# Nanobody mutations against [ribosomal protein bS18]-alanine N-acetyltransferase

The target is [ribosomal protein bS18]-alanine N-acetyltransferase from Mycoplasmatota.

Target sequence: MIRLMTTKDIKAVVLLEEEAFSESLGYDFIEKEIKEHPFAYYYVLEENHEIKGYIGLWINDEVGQVVNFLVKKAYQRLGFGKELLTYAMGVFKEHRVGVITLEVRESNHKAISLYESFGFHQSHKRKNYYKDEDALVLLWRD

Starting nanobody, numbered sequentially along the chain: QVQLVETGGGLVQPGGSLRLSCTASGFDVEEDNMTWYRQAPGKQRELVAVIFSIGDATNYTDSVRGRFTISRDNTKNMVYLQMNSLKPEDTAVYYCNVFRSKSWGQGTQVTVSS

Predicted structure:
């Protein structure tokens, strides 16, 4: 089940990030996103009382961004990434978003393929966006 | 390395105006969502304004909407906050930031007093 993230989810999300990346955006960062940013929409995928992934969106007028997207490694081959992105695209449509952008590591071919299957196209690169790697900017237009 | 330096604060009377500047280095402001935050004494830091990397779309916290304007100058790699119709409640240290950065500059003090 996909639902809005609440403050009760933040500890689990931090742990999920630490497992995946050995670091996290941190509790205070995520709390700020969901409590203070009216343009931020964060959703969790929860099954069997476990948070298995989440996606964070920024939406303002006709512009959308996927700003965070993570599925627990153990569940990545089970279609939860596609389920979360399907949900997010529905949210963007509901808000009448006409253009969506996101950044992804150039080396993350699996994520790039997933985004392209949803109609995202490669636009340009941002040098040194990640400390050790360039970002590929992907663009979706209605 | 990402660095953000805020300037332009000062003492102003209610109803007055100030323009804050944020000088960025280590990244291009054109490519990122840029934000202004403020922190009043004894209060938590709060969002003031955002300008999105795509389309220069903007958003504001309700208490400043219609009075403050965020903008950027990509050639100077700067972000601005034009603050009009200032109220005593706007008194705070103002910070600019880039999405995902956990580092904060020193900020710039805005004091609105009669």
């Amino acid at each position: 089940m996909i639902r809005l993230m609440t403050t009760k989810d933040i500890k689990a999300v931090v742990l999920l990030e630490e497992e995946a990346f050995s670091e996290s955006l941190g509790y205070d960062f995520i709390e700020k996103e969901i409590k203070e940013h009216p343009f931020a929409y964060y959703y969790v995928l929860e099954e069997n009382h476990e948070i298995k992934g989440y996606i964070g969106l920024w939406i303002n007028d006709e512009v959308g961004q996927v700003v965070n997207f993570l599925v627990k490694k153990a569940y990545q081959r089970l279609g939860f990434g596609k389920e979360l992105l399907t949900y997010a695209m529905g949210v963007f449509k509901e808000h009448r978003v006409g253009v969506i952008t996101l950044e992804v590591r150039e080396s993350n071919h699996k994520a790039i393929s997933l985004y392209e299957s949803f109609g995202f196209h490669q636009s340009h690169k941002r040098k040194n966006y990640y400390k050790d790697e360039d970002a590929l900017v992907l663009l979706w237009r209605d | 390395q990402v660095q953000l330096v805020e300037t332009g604060g000062g003492l102003v009377q209610p109803g007055g105006s100030l323009r804050l500047s944020c000088t960025a280095s280590g990244f291009d402001v054109e490519e990122d969502n840029m934000t202004w935050y403020r922190q009043a004494p004894g209060k938590q830091r709060e969002l003031v304004a955002v300008i999105f990397s795509i389309g220069d779309a903007t958003n504001y916290t309700d208490s400043v909407r219609g009075r403050f304007t965020i903008s950027r100058d990509n050639t100077k790699n700067m972000v601005y906050l034009q603050m009009n119709s200032l109220k005593p409640e706007d008194t705070a240290v103002y910070y600019c930031n880039v999405f995902r950065s956990k580092s904060w500059g020193q900020g710039t003090q805005v004091t609105v007093s009669s």

All structures here are models, and every effect on binding comes from a computed score of the interface rather than from an experiment.

## Mutant 1: N59->R

N59->R, in the binder's CDR2, leaves predicted binding about the same. The asparagine lies against target F39 and N60 and hydrogen-bonds to the latter, whereas arginine keeps only the contact with F39. Binder T58 also loses its backbone hydrogen bond to N60, while binder F99 picks up a contact with target E33. These changes may roughly cancel. The starting design remains the parent sequence.

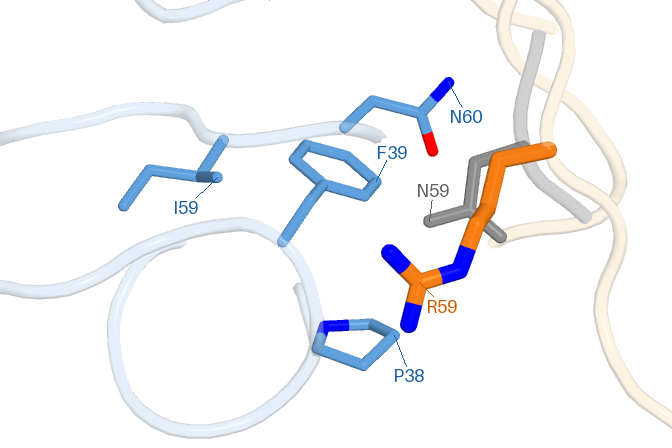
N59->R near target P38, F39, I59 and N60, with the old side chain in gray, the new one in orange and target residues in blue. The close-ups each come from a single predicted structure, whose polar contacts are dashed; a bond that most other predictions lack is treated as absent in the text.

## Mutant 2: I54->T and F99->R

Together, I54->T in CDR2 and F99->R in CDR3 are predicted to improve binding. Binder F99 rests on target F29, W58 and V67. Arginine preserves that packing and adds a salt bridge to target E33, along with hydrogen bonds to Y42, N68 and the backbone of V67. Its long stem can lie against nonpolar surfaces while its charged tip reaches polar partners, a good match for a site that offers both.

The smaller threonine at binder position 54 still touches target V63 but gives up V99 and T101. The contacts point to the arginine as the likelier source of the gain, although the mutations are not tested separately. Both enter the parent sequence.

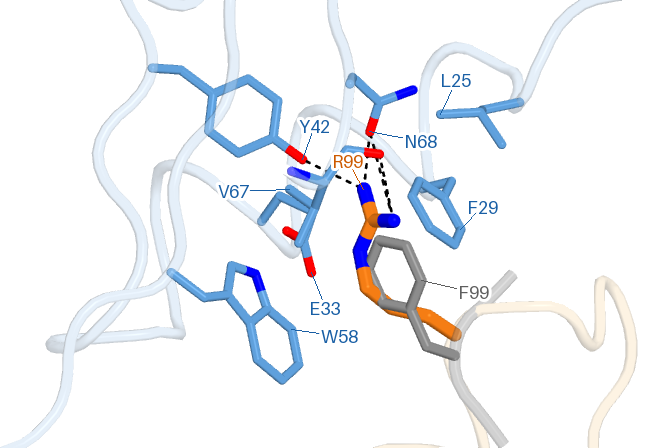
F99->R among target L25, F29, E33, Y42, W58, V67 and N68.

## Mutant 3: R99->D and K102->Y

With R99->D and K102->Y, both in CDR3, the binder is far less likely to bind, by the model, which cannot settle on a placement for it. Aspartate is too short to reproduce the arginine's packing, and it would bring a negative charge toward target E33. Tyrosine, meanwhile, cannot form the salt bridge that binder K102 makes with target E23 in the parent sequence. Either change could be responsible, and neither is kept.

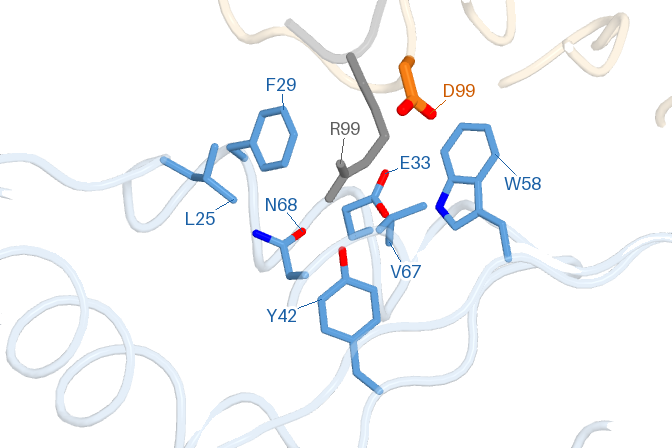
R99->D laid onto the parent sequence's pose, with target L25, F29, E33, Y42, W58, V67 and N68.

## Mutant 4: E31->R

E31->R, in CDR1, comes out far behind in the prediction. In the parent sequence, this glutamate hydrogen-bonds to target H124 and engages target R126 through packing, a backbone hydrogen bond and a salt bridge. The mutant has no reliable modelled complex, so its contacts are unknown. A reasonable inference is that a long, positive side chain is poorly tolerated beside the positive R126. E31 stays.

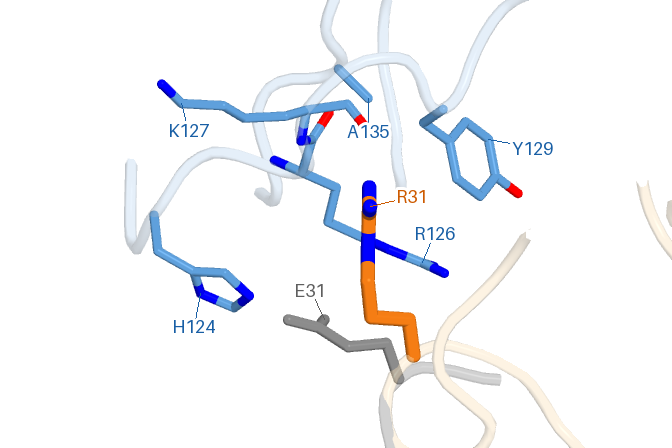
E31->R superimposed on the parent sequence's pose, near target H124, R126, K127, Y129 and A135.

## Mutant 5: F52->L

The CDR2 mutation F52->L is far inferior by the score. The phenylalanine spreads across target F39, W58, I59, N60 and Q65, and with leucine in its place the model is unsure where the binder sits. Leucine is still hydrophobic, so that property alone is evidently not enough in this sequence, but there are no trustworthy contacts to show what is missing. The parent sequence is unchanged.

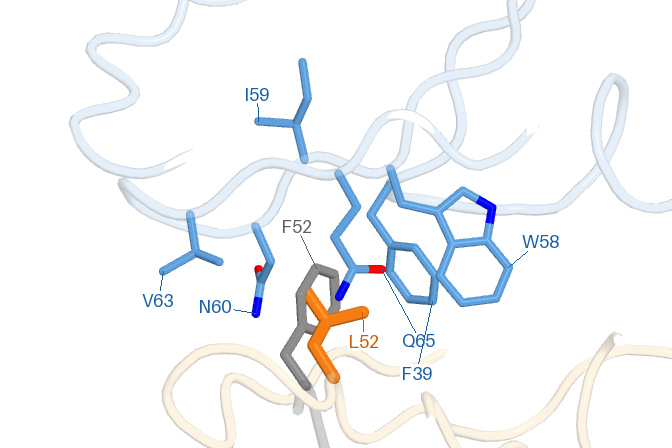
F52->L beside target F39, W58, I59, N60, V63 and Q65.

## Mutant 6: F52->T

F52->T is predicted to impair binding severely, and it too yields no dependable complex. Threonine is small and branched, and it offers a hydroxyl where the ring meets target F39 and W58. That hydroxyl might be costly to bury, though this is conjecture and would not account for the leucine result. The phenylalanine is retained.

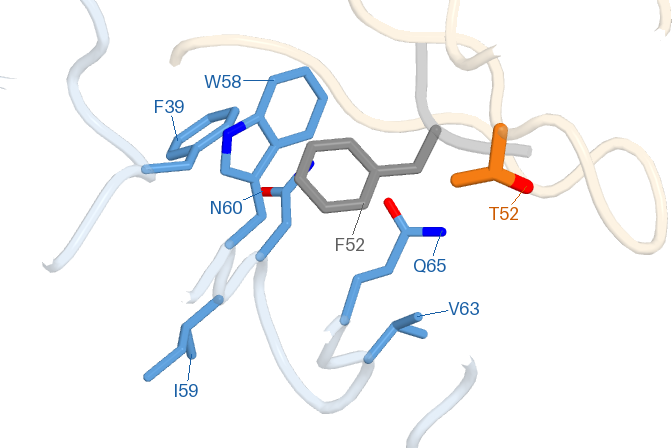
F52->T with target F39, W58, I59, N60, V63 and Q65.

## Mutant 7: E31->Y and R99->E

Combining E31->Y in CDR1 with R99->E in CDR3 puts the design far behind in the prediction, with no convincing docked arrangement. Tyrosine removes the negative charge facing target R126, and glutamate reverses the charge facing target E33. The mutant thus disturbs separate polar regions at once, and their shares of the loss cannot be told apart. Both mutations are dropped.

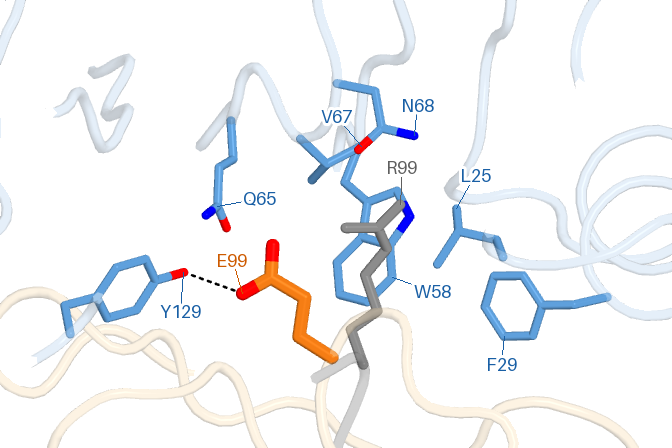
R99->E amid target L25, F29, W58, Q65, V67, N68 and Y129.

## Mutant 8: T58->V and R100->K

T58->V in CDR2, paired with R100->K in CDR3, is about level with the parent sequence by the score. Binder position 58 hydrogen-bonds to target N60 through its backbone, which valine does just as threonine does. Binder R100 leans on target Y129 and hydrogen-bonds to its backbone. Lysine loses these interactions and, like the arginine, sits close to the positive charge of target R126. The contacts do not show why this loss costs so little. Neither mutation is carried forward.

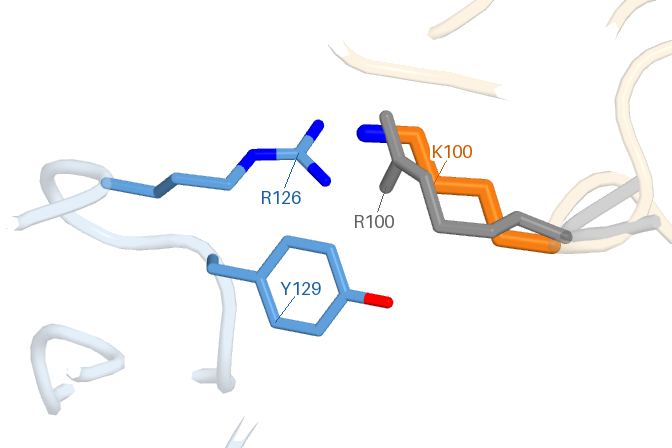
R100->K next to target R126 and Y129.

## Mutant 9: R100->K

On its own, R100->K makes the design less likely to bind, by the model. The lysine touches target Y129 this time, but it lacks the hydrogen bond to that residue's backbone and is still near target R126. Binder F52 also loses contact with target I59, and binder K102 loses its salt bridge to target E23.

Arginine's broad tip may bond to the backbone more readily than lysine's amine. Mutant 8 lacks that bond too, however, so either V58 compensates there or the bond is only part of the explanation. R100 stays.

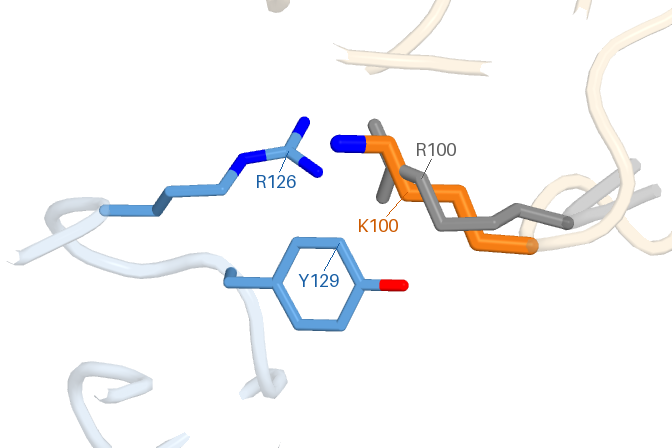
R100->K as a single mutation, with target R126 and Y129.

## Mutant 10: G55->L

The design carrying G55->L, in CDR2, is superior by the score. Glycine has no side chain and makes no persistent contact here, while leucine reaches target V63 and V99. Covering these exposed valines with a nonpolar side chain is a plausible source of the gain.

Its neighbors in the loop also engage more fully: binder T54 hydrogen-bonds to target Q65 and touches T101, and binder A57 meets target V63. The gain comes even though binder E31 loses its hydrogen bond to target H124 and binder K102 its salt bridge to target E23. L55 joins the parent sequence.

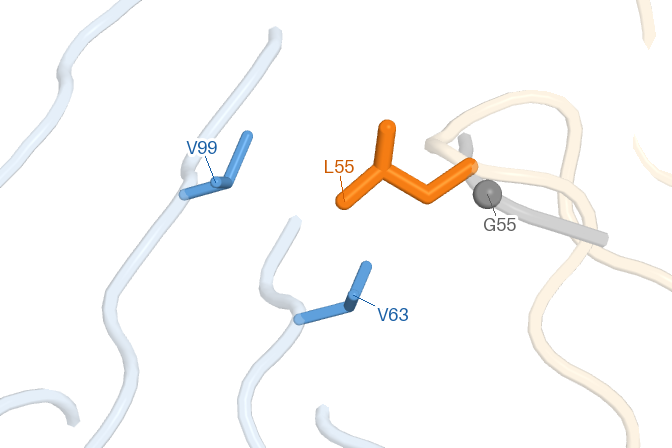
G55->L facing target V63 and V99.

## Mutant 11: E31->R

Introduced into the parent sequence that now contains L55, E31->R is predicted to impair binding greatly. This time there is a modelled complex to examine. The arginine abandons target R126, hydrogen-bonding instead to the backbone of target K127 and N128 and lying against Y129. Binder D32 loses its own salt bridge to R126, and binder F52 loses touch with target F39.

The pattern fits repulsion between like charges, and it shows that new hydrogen bonds need not repay the disruption around them. The glutamate is kept.

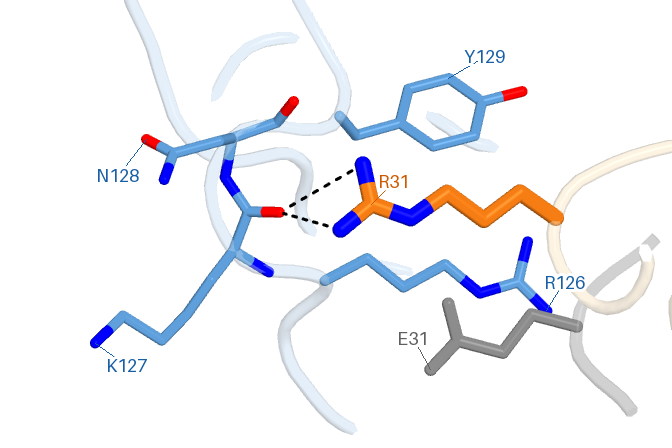
E31->R near target R126, K127, N128 and Y129.

## Mutant 12: D32->W

D32->W, in CDR1, comes out behind in the prediction. The aspartate forms a salt bridge with target R126, which tryptophan trades for packing against target Y129. Binder R100 also loses its hydrogen bond to the Y129 backbone. The bulky ring may intrude on R100, and the lost negative charge may add to the cost. D32 remains.

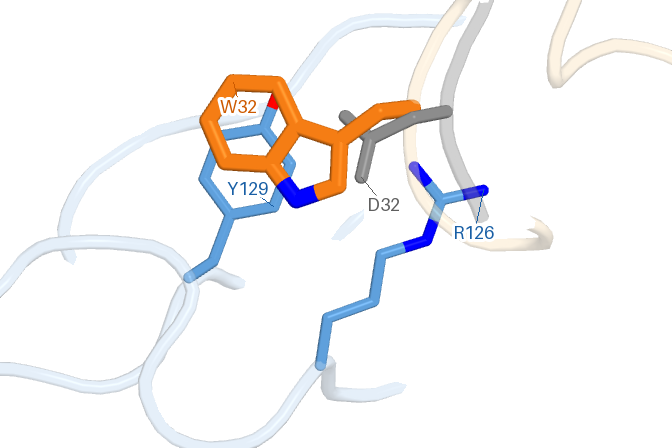
D32->W alongside target R126 and Y129.

## Mutant 13: V50->L

By the model, V50->L in CDR2 leaves the binder less likely to bind. Valine contacts target F39, and the longer leucine reaches target W58 as well. Around it, however, binder F52 loses F39 while gaining target V63, binder Y37 loses its hydrogen bond to target H37, and binder K102 comes away from target L25. The extra bulk seems to unsettle the surrounding fit, so the parent sequence keeps valine.

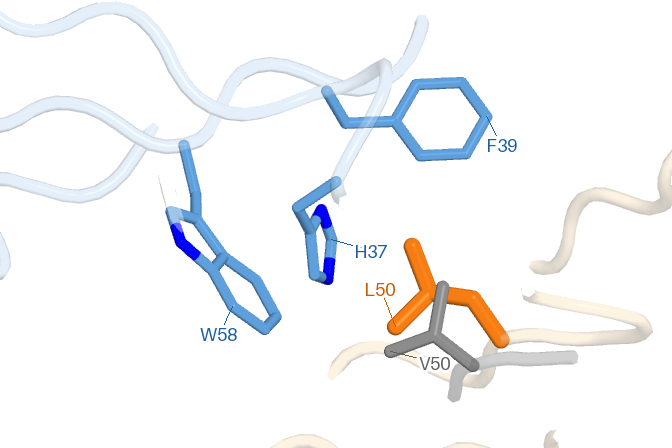
V50->L with target H37, F39 and W58.

## Mutant 14: F52->V

F52->V, in CDR2, comes out far ahead in the prediction. Valine keeps the contacts with target N60 and Q65 but no longer reaches F39 or W58. Binder E31 and D32 both lose their salt bridges to target R126, and binder Y37 loses its hydrogen bond to target H37. These changes are all losses, so they do not explain the gain.

A compact, nonpolar side chain may let the loop sit more comfortably. Smaller size alone is no rule, given the results for leucine and threonine. Those were tested before L55 was present, so the surrounding sequence may matter as well. V52 enters the parent sequence.

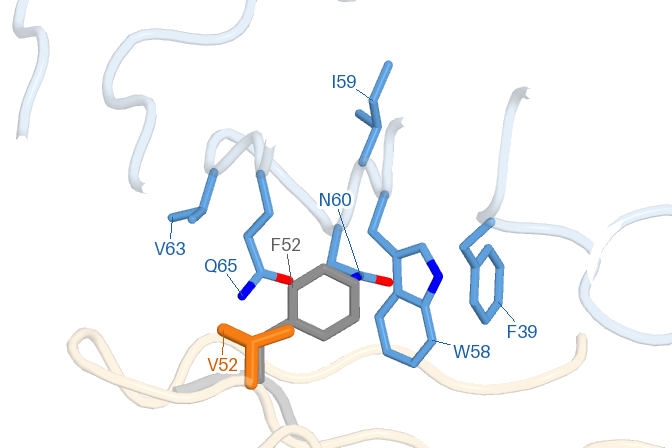
F52->V beside target F39, W58, I59, N60, V63 and Q65.

## Mutant 15: R99->W

R99->W, in CDR3, is inferior by the score. Tryptophan covers the same target F29, W58 and V67, but the salt bridge to target E33 and the hydrogen bonds to Y42 and N68 disappear. Binder Y37 regains its bond to target H37, while binder R45, L47 and T54 lose contacts with target E36, P38 and T101, respectively.

Because the local packing survives, this single mutation suggests that arginine's polar tip matters, in agreement with mutant 2. R99 is retained.

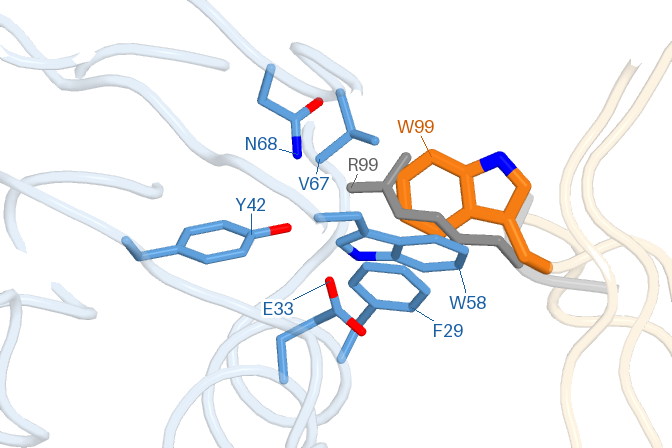
R99->W among target F29, E33, Y42, W58, V67 and N68.

## Mutant 16: E31->Y and N33->L

The CDR1 pair E31->Y and N33->L is predicted to impair binding sharply, and the model finds no credible position for the binder. In the parent sequence, E31 lies against target R126 and makes a backbone hydrogen bond to it, while N33 touches target W58 and hydrogen-bonds to Q65. Leucine cannot supply that side-chain bond, and tyrosine may be too bulky beside R126. Neither effect is isolated, and both mutations are discarded.

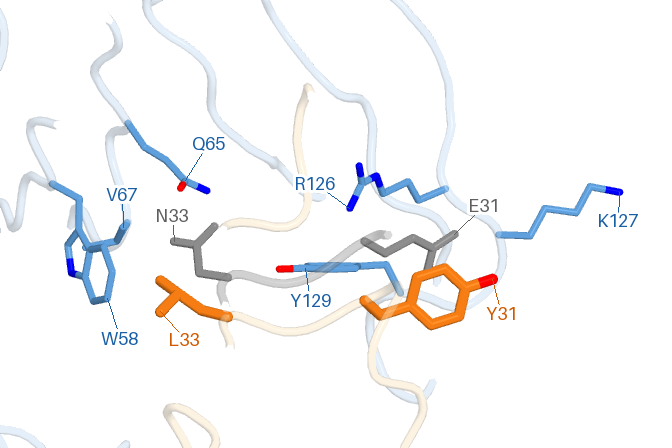
E31->Y and N33->L with target W58, Q65, V67, R126, K127 and Y129.

## The final design

The best design overall is mutant 14, which carries F52->V, I54->T, G55->L and F99->R. It is far superior to the starting nanobody by the score, and its interface is modelled with confidence.

Final sequence: QVQLVETGGGLVQPGGSLRLSCTASGFDVEEDNMTWYRQAPGKQRELVAVIVSTLDATNYTDSVRGRFTISRDNTKNMVYLQMNSLKPEDTAVYYCNVRRSKSWGQGTQVTVSS

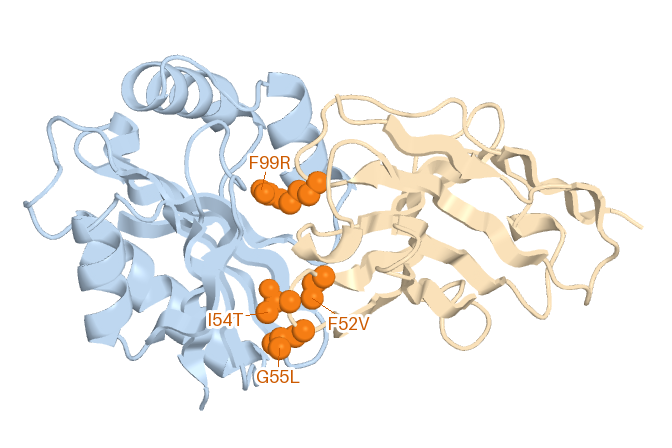
The whole final complex, with the target in pale blue, the binder in pale orange and the side chains that differ from the start as orange spheres.

## What this target wants from a binder

The predictions favor arginine at binder position 99, where it combines packing on target F29, W58 and V67 with polar bonds to E33, Y42 and N68. Tryptophan supplies only the packing, and both mutants with an acid here fare very poorly, though each carries another mutation.

In CDR2, the model prefers nonpolar side chains of particular sizes: leucine at 55 over target V63, V99 and T101, valine at 50 against target F39 and W58, and valine at 52 beside target N60 and Q65. Leucine at 50 is disfavored, as are leucine and threonine at 52 in the sequence where they were tried.

Around target R126 and Y129, the predictions favor keeping binder E31, D32 and R100, even though the final model has no salt bridge to R126. Arginine at 31 is the clearest thing to avoid, and tryptophan at 32 and a lone change to lysine at 100 also lower predicted binding.

Binder N33 and N59 provide hydrogen bonds to target Q65 and N60, and binder K102 bonds to the backbone of target S24 and L25. In the framework, R45 pairs with target E36, L47 covers target H37, P38 and F39, and W104 rests on target K32. These supporting roles are less well tested, but the best predicted design includes them all.